The target is 4-carboxymuconolactone decarboxylase from Flavobacteriaceae.

Target sequence: MVGEDTFDRGMYVRRTVLGDAHVDRANGNKNEFNTDFQEFISHYAWGEIWTRPGLPKHSRSLITLAMLIPLNKKAEFKMHVKAAFNNGVTKDEIKEVILQSGIYCGLPAANDAMHSAEEVFTDLGIEY

Starting binder sequence: GVSEAERQALLDAIQNKDRDETFRLVQELLAKATPGDLNFFERILELLKEAEKDDDPQWADIAERGKEATIVWIHDVRNPGGDGDPEAANADI

All structures and changes in binding described here come from prediction, not measurement.

## Trial 1: Asp92Asn/Ile93Val

Asp92Asn/Ile93Val, at the binder's C-terminus, is likely a wash. Asn92 still hydrogen-bonds to target Arg14 but gives up the bond Asp92 makes to target Gln38. The shorter Val93 stays against target Ile41 without reaching Ala45. The binder's salt bridges from Asp83 and Asp85 also lapse, so the contacts do not explain the unchanged outcome. The starting design remains the current lead.

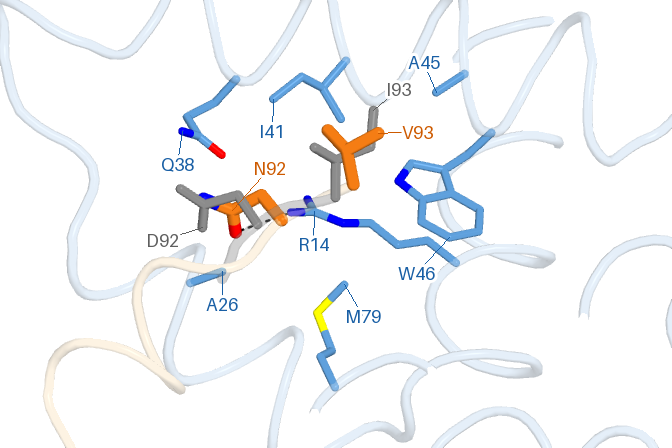
Asp92Asn/Ile93Val near target Arg14, Gln38, Ile41 and Ala45, with old side chains in gray, new ones in orange and target residues in blue. Only one of the repeated predictions is pictured each time, with dashes for its possible hydrogen bonds; the description keeps to bonds found in a majority of the models.

## Trial 2: His75Lys/Ala91Phe

Introducing His75Lys/Ala91Phe is predicted to lower binding, and the pair is dropped. In helix 4, Lys75 keeps the histidine's contact with target Leu124 and adds a hydrogen bond to the backbone of Asp123. In the tail, Ala91 nestles against target Ala75, Glu76 and Met79, its backbone bonded to His22, whereas Phe91 only grazes this site. The ring may be too bulky, although the two substitutions are not tested separately.

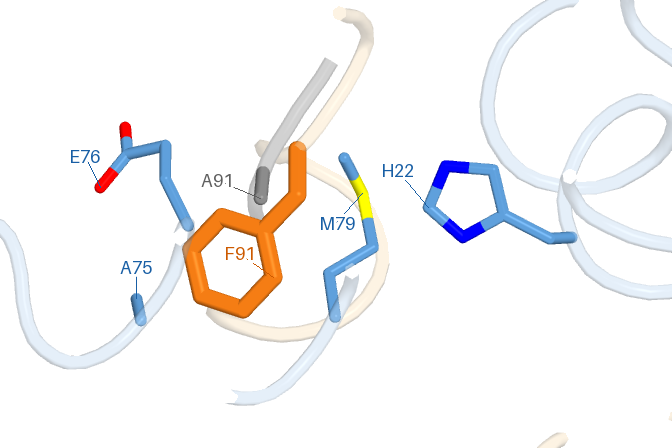
Ala91Phe beside target His22, Ala75, Glu76 and Met79.

## Trial 3: Ile93Val

Ile93Val alone has a neutral influence on predicted binding. Valine preserves the nonpolar contact with target Ile41 and the backbone hydrogen bond to His80. Isoleucine's extra reach to target Ala45 therefore seems dispensable. The current lead keeps Ile93.

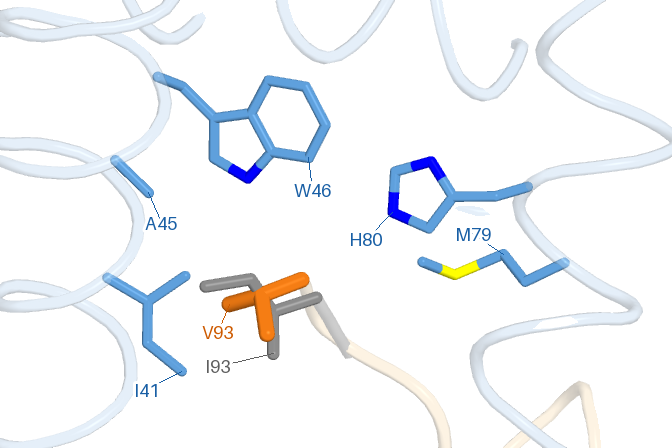
Ile93Val with target Ile41, Ala45 and His80.

## Trial 4: Glu68Ala

Glu68Ala, in helix 4, is likely an improvement. The glutamate lies against target Phe85 and Ile126 and forms a salt bridge with Lys91, while alanine retains only the Phe85 contact. A plausible reading is that holding a carboxylate beside nonpolar groups costs more in lost hydration than the salt bridge repays. This variant becomes the current lead.

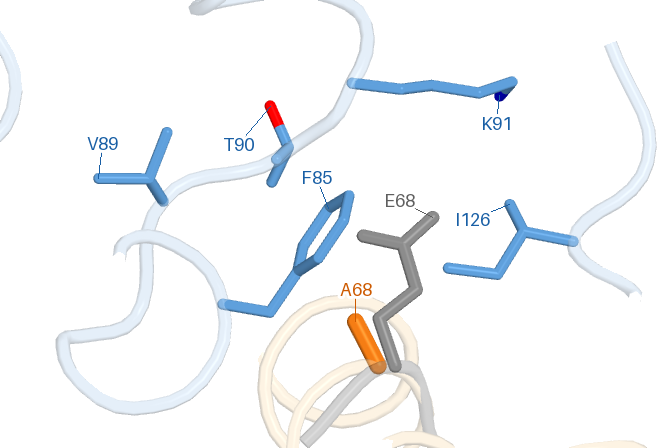
Glu68Ala among target Phe85, Lys91 and Ile126.

## Trial 5: Val72Ala

Introducing Val72Ala is expected to weaken binding. One helical turn from position 68, Val72 rests on target Lys82 and Phe85. Alanine loses Phe85 and only brushes Lys82 and Asn86, and binder Gln27 loses its hydrogen bond to the Asn86 backbone. The branched nonpolar side chain apparently fills space that a methyl group cannot, and Val72 stays.

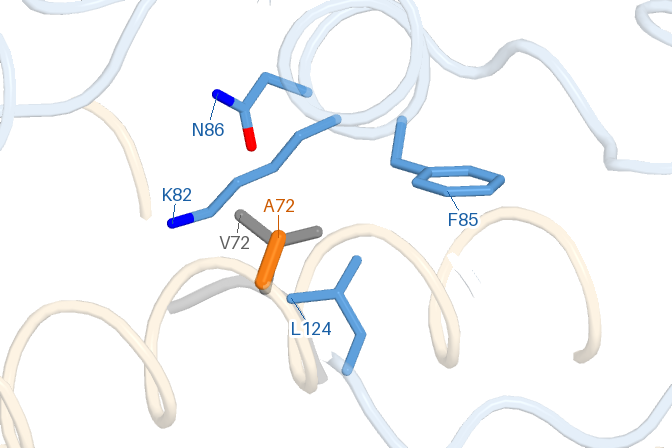
Val72Ala facing target Lys82, Phe85 and Asn86.

## Trial 6: Val72Asp/Ile93Ser

Val72Asp/Ile93Ser strongly disfavors binding in the prediction and is discarded. No reliable bound arrangement emerges, so there are no new contacts to interpret. In the current lead, Val72 covers target Lys82 and Phe85, and Ile93 meets target Ile41 and Ala45. Making both positions polar may undo two separate nonpolar anchors, but the share of each is unknown.

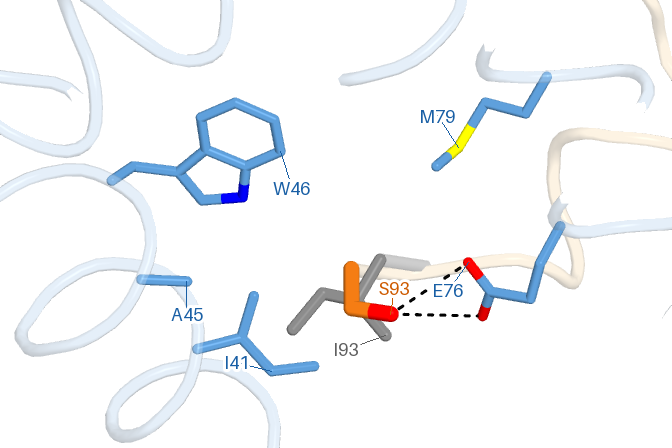
Ile93Ser with target Ile41, Ala45, Trp46 and Met79.

## Trial 7: Ala68Tyr/Pro86Glu

Ala68Tyr/Pro86Glu is likely a step forward. Where alanine touches only target Phe85, Tyr68 spreads across Phe85, Thr90, Lys91 and Ile126. An aromatic ring can cover this surface without the charge of the original glutamate. In helix 5, Glu86 forms a salt bridge with target Arg25, replacing a proline that has no steady contact. Either change could contribute, and both enter the current lead.

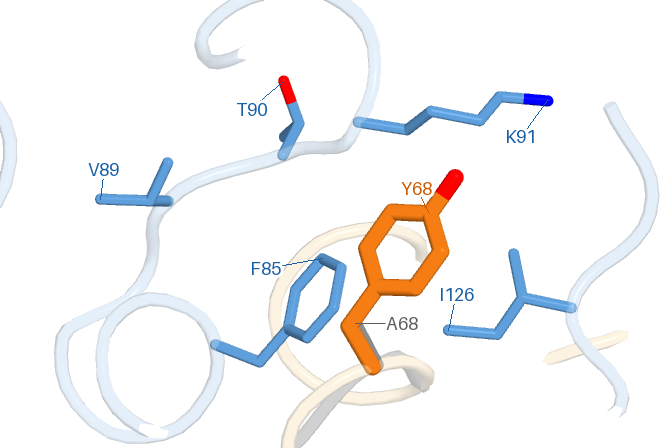
Ala68Tyr among target Phe85, Thr90, Lys91 and Ile126.

## Trial 8: Tyr68Gln/Ala91Gly

Introducing Tyr68Gln/Ala91Gly is predicted to lower binding sharply. Gln68 retains only target Phe85 from the broad patch under the tyrosine. Gly91 keeps its backbone bond to target His22 but has no side chain to set against Ala75, Glu76 and Met79, and it may loosen the tail. Packing thins at both sites, so neither substitution can be blamed alone. Neither is kept.

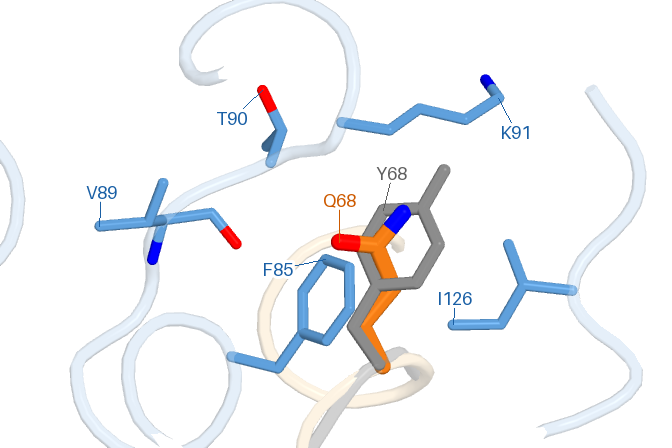
Tyr68Gln with target Phe85, Thr90, Lys91 and Ile126.

## Trial 9: Glu86Phe

Glu86Phe has a neutral influence on modelled binding. The salt bridge to target Arg25 disappears, and the phenylalanine finds no steady partner. That bridge thus appears to add little, which points toward Tyr68 as the source of the gain in trial 7, though removing the proline could also matter. The current lead keeps Glu86.

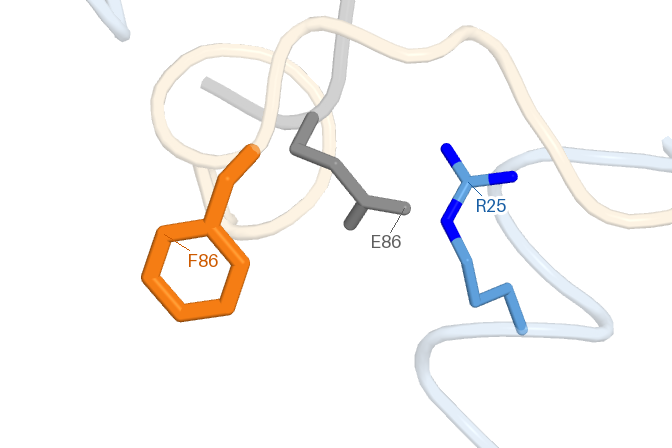
Glu86Phe near target Arg25.

## Trial 10: Ala88Val

Ala88Val, in helix 5, is likely an even exchange. Valine contacts target Lys78 and Met79 just as alanine does, while neighboring binder Glu87 slips away from target Ala75. The added bulk seems to fit without engaging anything new, and Ala88 stays.

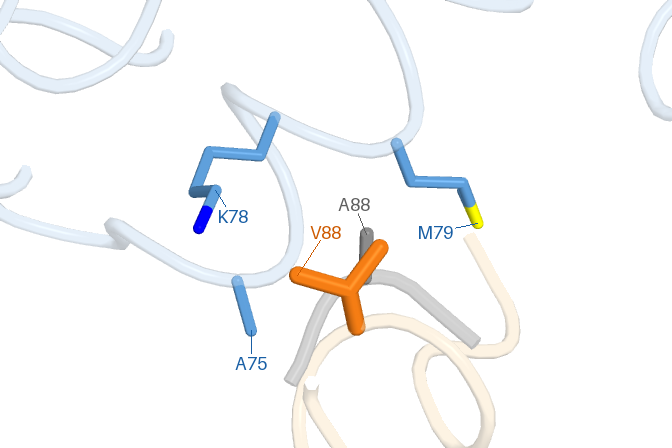
Ala88Val beside target Ala75, Lys78 and Met79.

## Trial 11: Val72Asp/Asp83His

Introducing Val72Asp/Asp83His is expected to reduce binding. Asp72 forms a salt bridge with target Lys82 but gives up the valine's packing against Lys82 and Phe85. In the loop after helix 4, His83 makes no steady contact, losing both the aspartate's bridge to Lys82 and its proximity to the like-charged target Asp123. The effects are mixed, but the result fits trial 5 in suggesting that position 72 needs nonpolar bulk. The current lead stands.

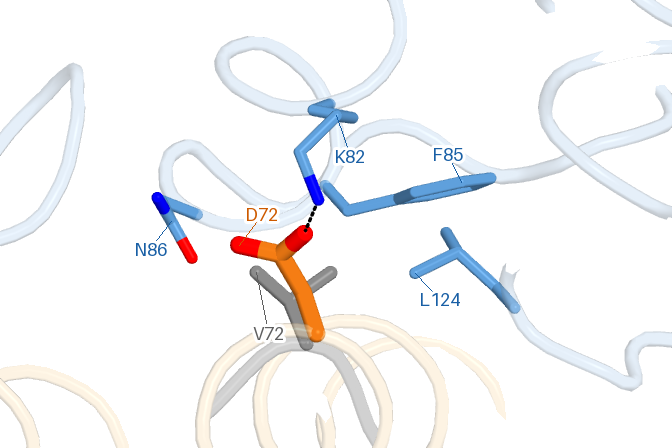
Val72Asp facing target Lys82 and Phe85.

## Trial 12: Ala91Ser

Ala91Ser in the binder's tail has little influence on predicted binding and is not adopted. Serine keeps the backbone bond to target His22, stays against Glu76 and Met79, and adds a hydrogen bond to Glu76, while losing contact with Ala75. Together with the phenylalanine and glycine trials, this suggests that the site suits a small side chain, with or without a hydroxyl.

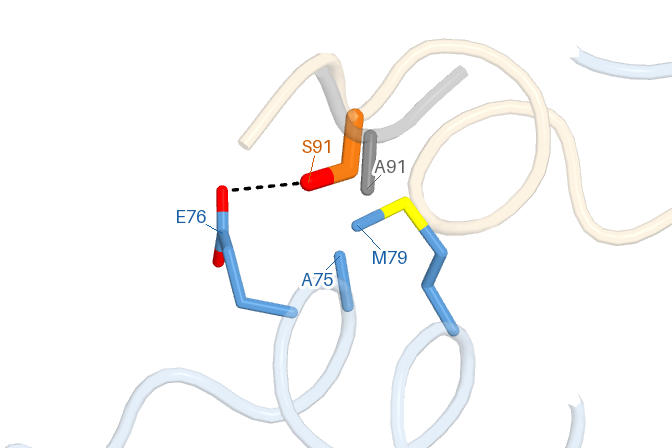
Ala91Ser beside target Ala75, Glu76 and Met79.

## Trial 13: His75Phe/Ala88Ile

His75Phe/Ala88Ile is likely a wash. Phe75 gives up the hydrogen bond that histidine makes to the target Asp123 backbone in the current lead, but keeps Leu124 and gains contact with Lys82. Packing may be making up for the lost bond. Ile88, like valine, meets the same target Lys78 and Met79 that alanine already reaches. Neither substitution is carried forward.

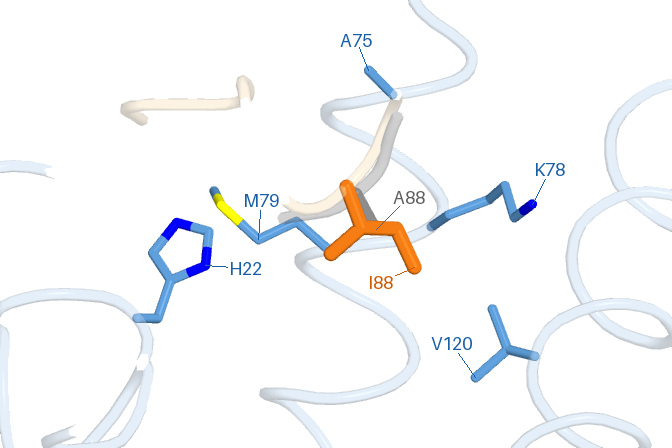
Ala88Ile with target Ala75, Lys78 and Met79.

## Trial 14: Ala88Gln/Ala89Arg

Introducing Ala88Gln/Ala89Arg is predicted to leave binding intact. Gln88 keeps target Lys78 and trades Met79 for Ala75, hydrogen-bonding to its backbone. Arg89 only skims target Arg25, against which alanine sits closely, perhaps because like charges repel. Binder Asn90 gains a hydrogen bond to target Asn29, while binder Asp92 loses its backbone bond to target Arg14. Gains and losses seem to balance, and both alanines stay.

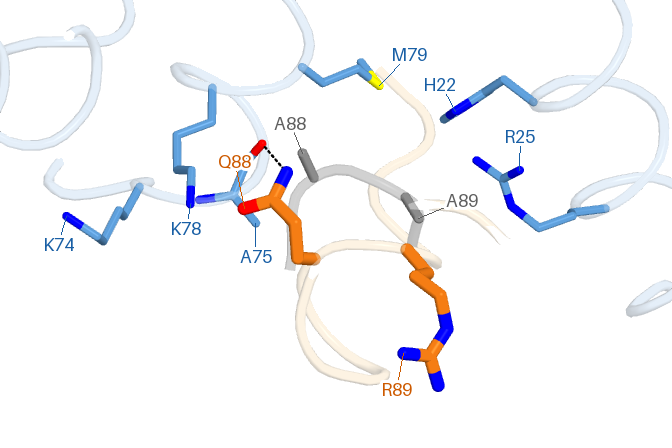
Ala88Gln/Ala89Arg near target Arg25, Ala75, Lys78 and Met79.

## Trial 15: Phe23Met

Phe23Met, in helix 2, has a neutral influence on computed binding. The phenylalanine ring lies against target Asn87 and Gly88, at the turn from a helix into a loop, whereas methionine makes only glancing contact with Gly88. This packing evidently contributes little. Phe23 is retained.

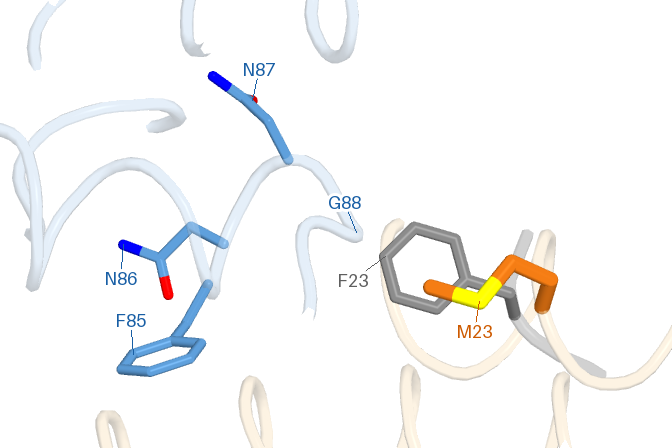
Phe23Met beside target Asn87 and Gly88.

## Trial 16: Glu64Leu

Glu64Leu, in helix 4, likely makes little difference. The glutamate touches target Thr90 but sits near the like-charged target Asp92. Leucine removes that repulsion yet hardly reaches Thr90, so the effects may cancel, or both may be small. Glu64 stays.

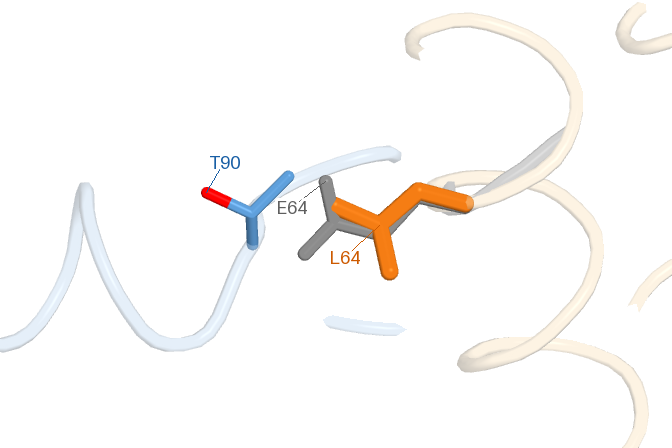
Glu64Leu near target Thr90.

## The final design

The best design is the one from trial 7. It differs from the start by Glu68Tyr/Pro86Glu and is predicted to bind far better, with a confidently modelled interface.

Final binder sequence: GVSEAERQALLDAIQNKDRDETFRLVQELLAKATPGDLNFFERILELLKEAEKDDDPQWADIAERGKYATIVWIHDVRNPGGDGDEEAANADI

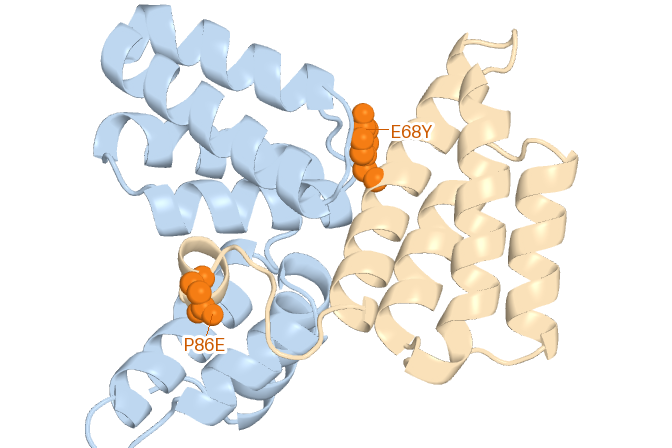
The final complex, with the target in pale blue, the binder in pale orange and the side chains that differ from the start as orange spheres.

## What the target wants from a binder

The predictions favor a helix that covers target Phe85 and its surroundings with uncharged side chains. At binder position 68, alanine outperforms glutamate, and the best design has a tyrosine that extends to target Thr90, Lys91 and Ile126. Position 72 favors the nonpolar bulk of valine against target Lys82 and Phe85. Around this core, binder Gln27, Arg65, His75 and Asp76 supply polar contacts, although their individual worth is untested.

The tail appears to provide a second anchor. It is best served by a small side chain, alanine or serine, at position 91 beside target Met79, and by isoleucine or valine at position 93 against target Ile41. Binder positions 23, 64, 86 and 88 accept the replacements tried without predicted gain.

The predictions argue against shrinking Val72 and against acidic residues at 68 or 72, even where they form a salt bridge. Glutamine at 68, phenylalanine or glycine at 91 and serine at 93 also call for caution, though each appears only in a pair that fares worse.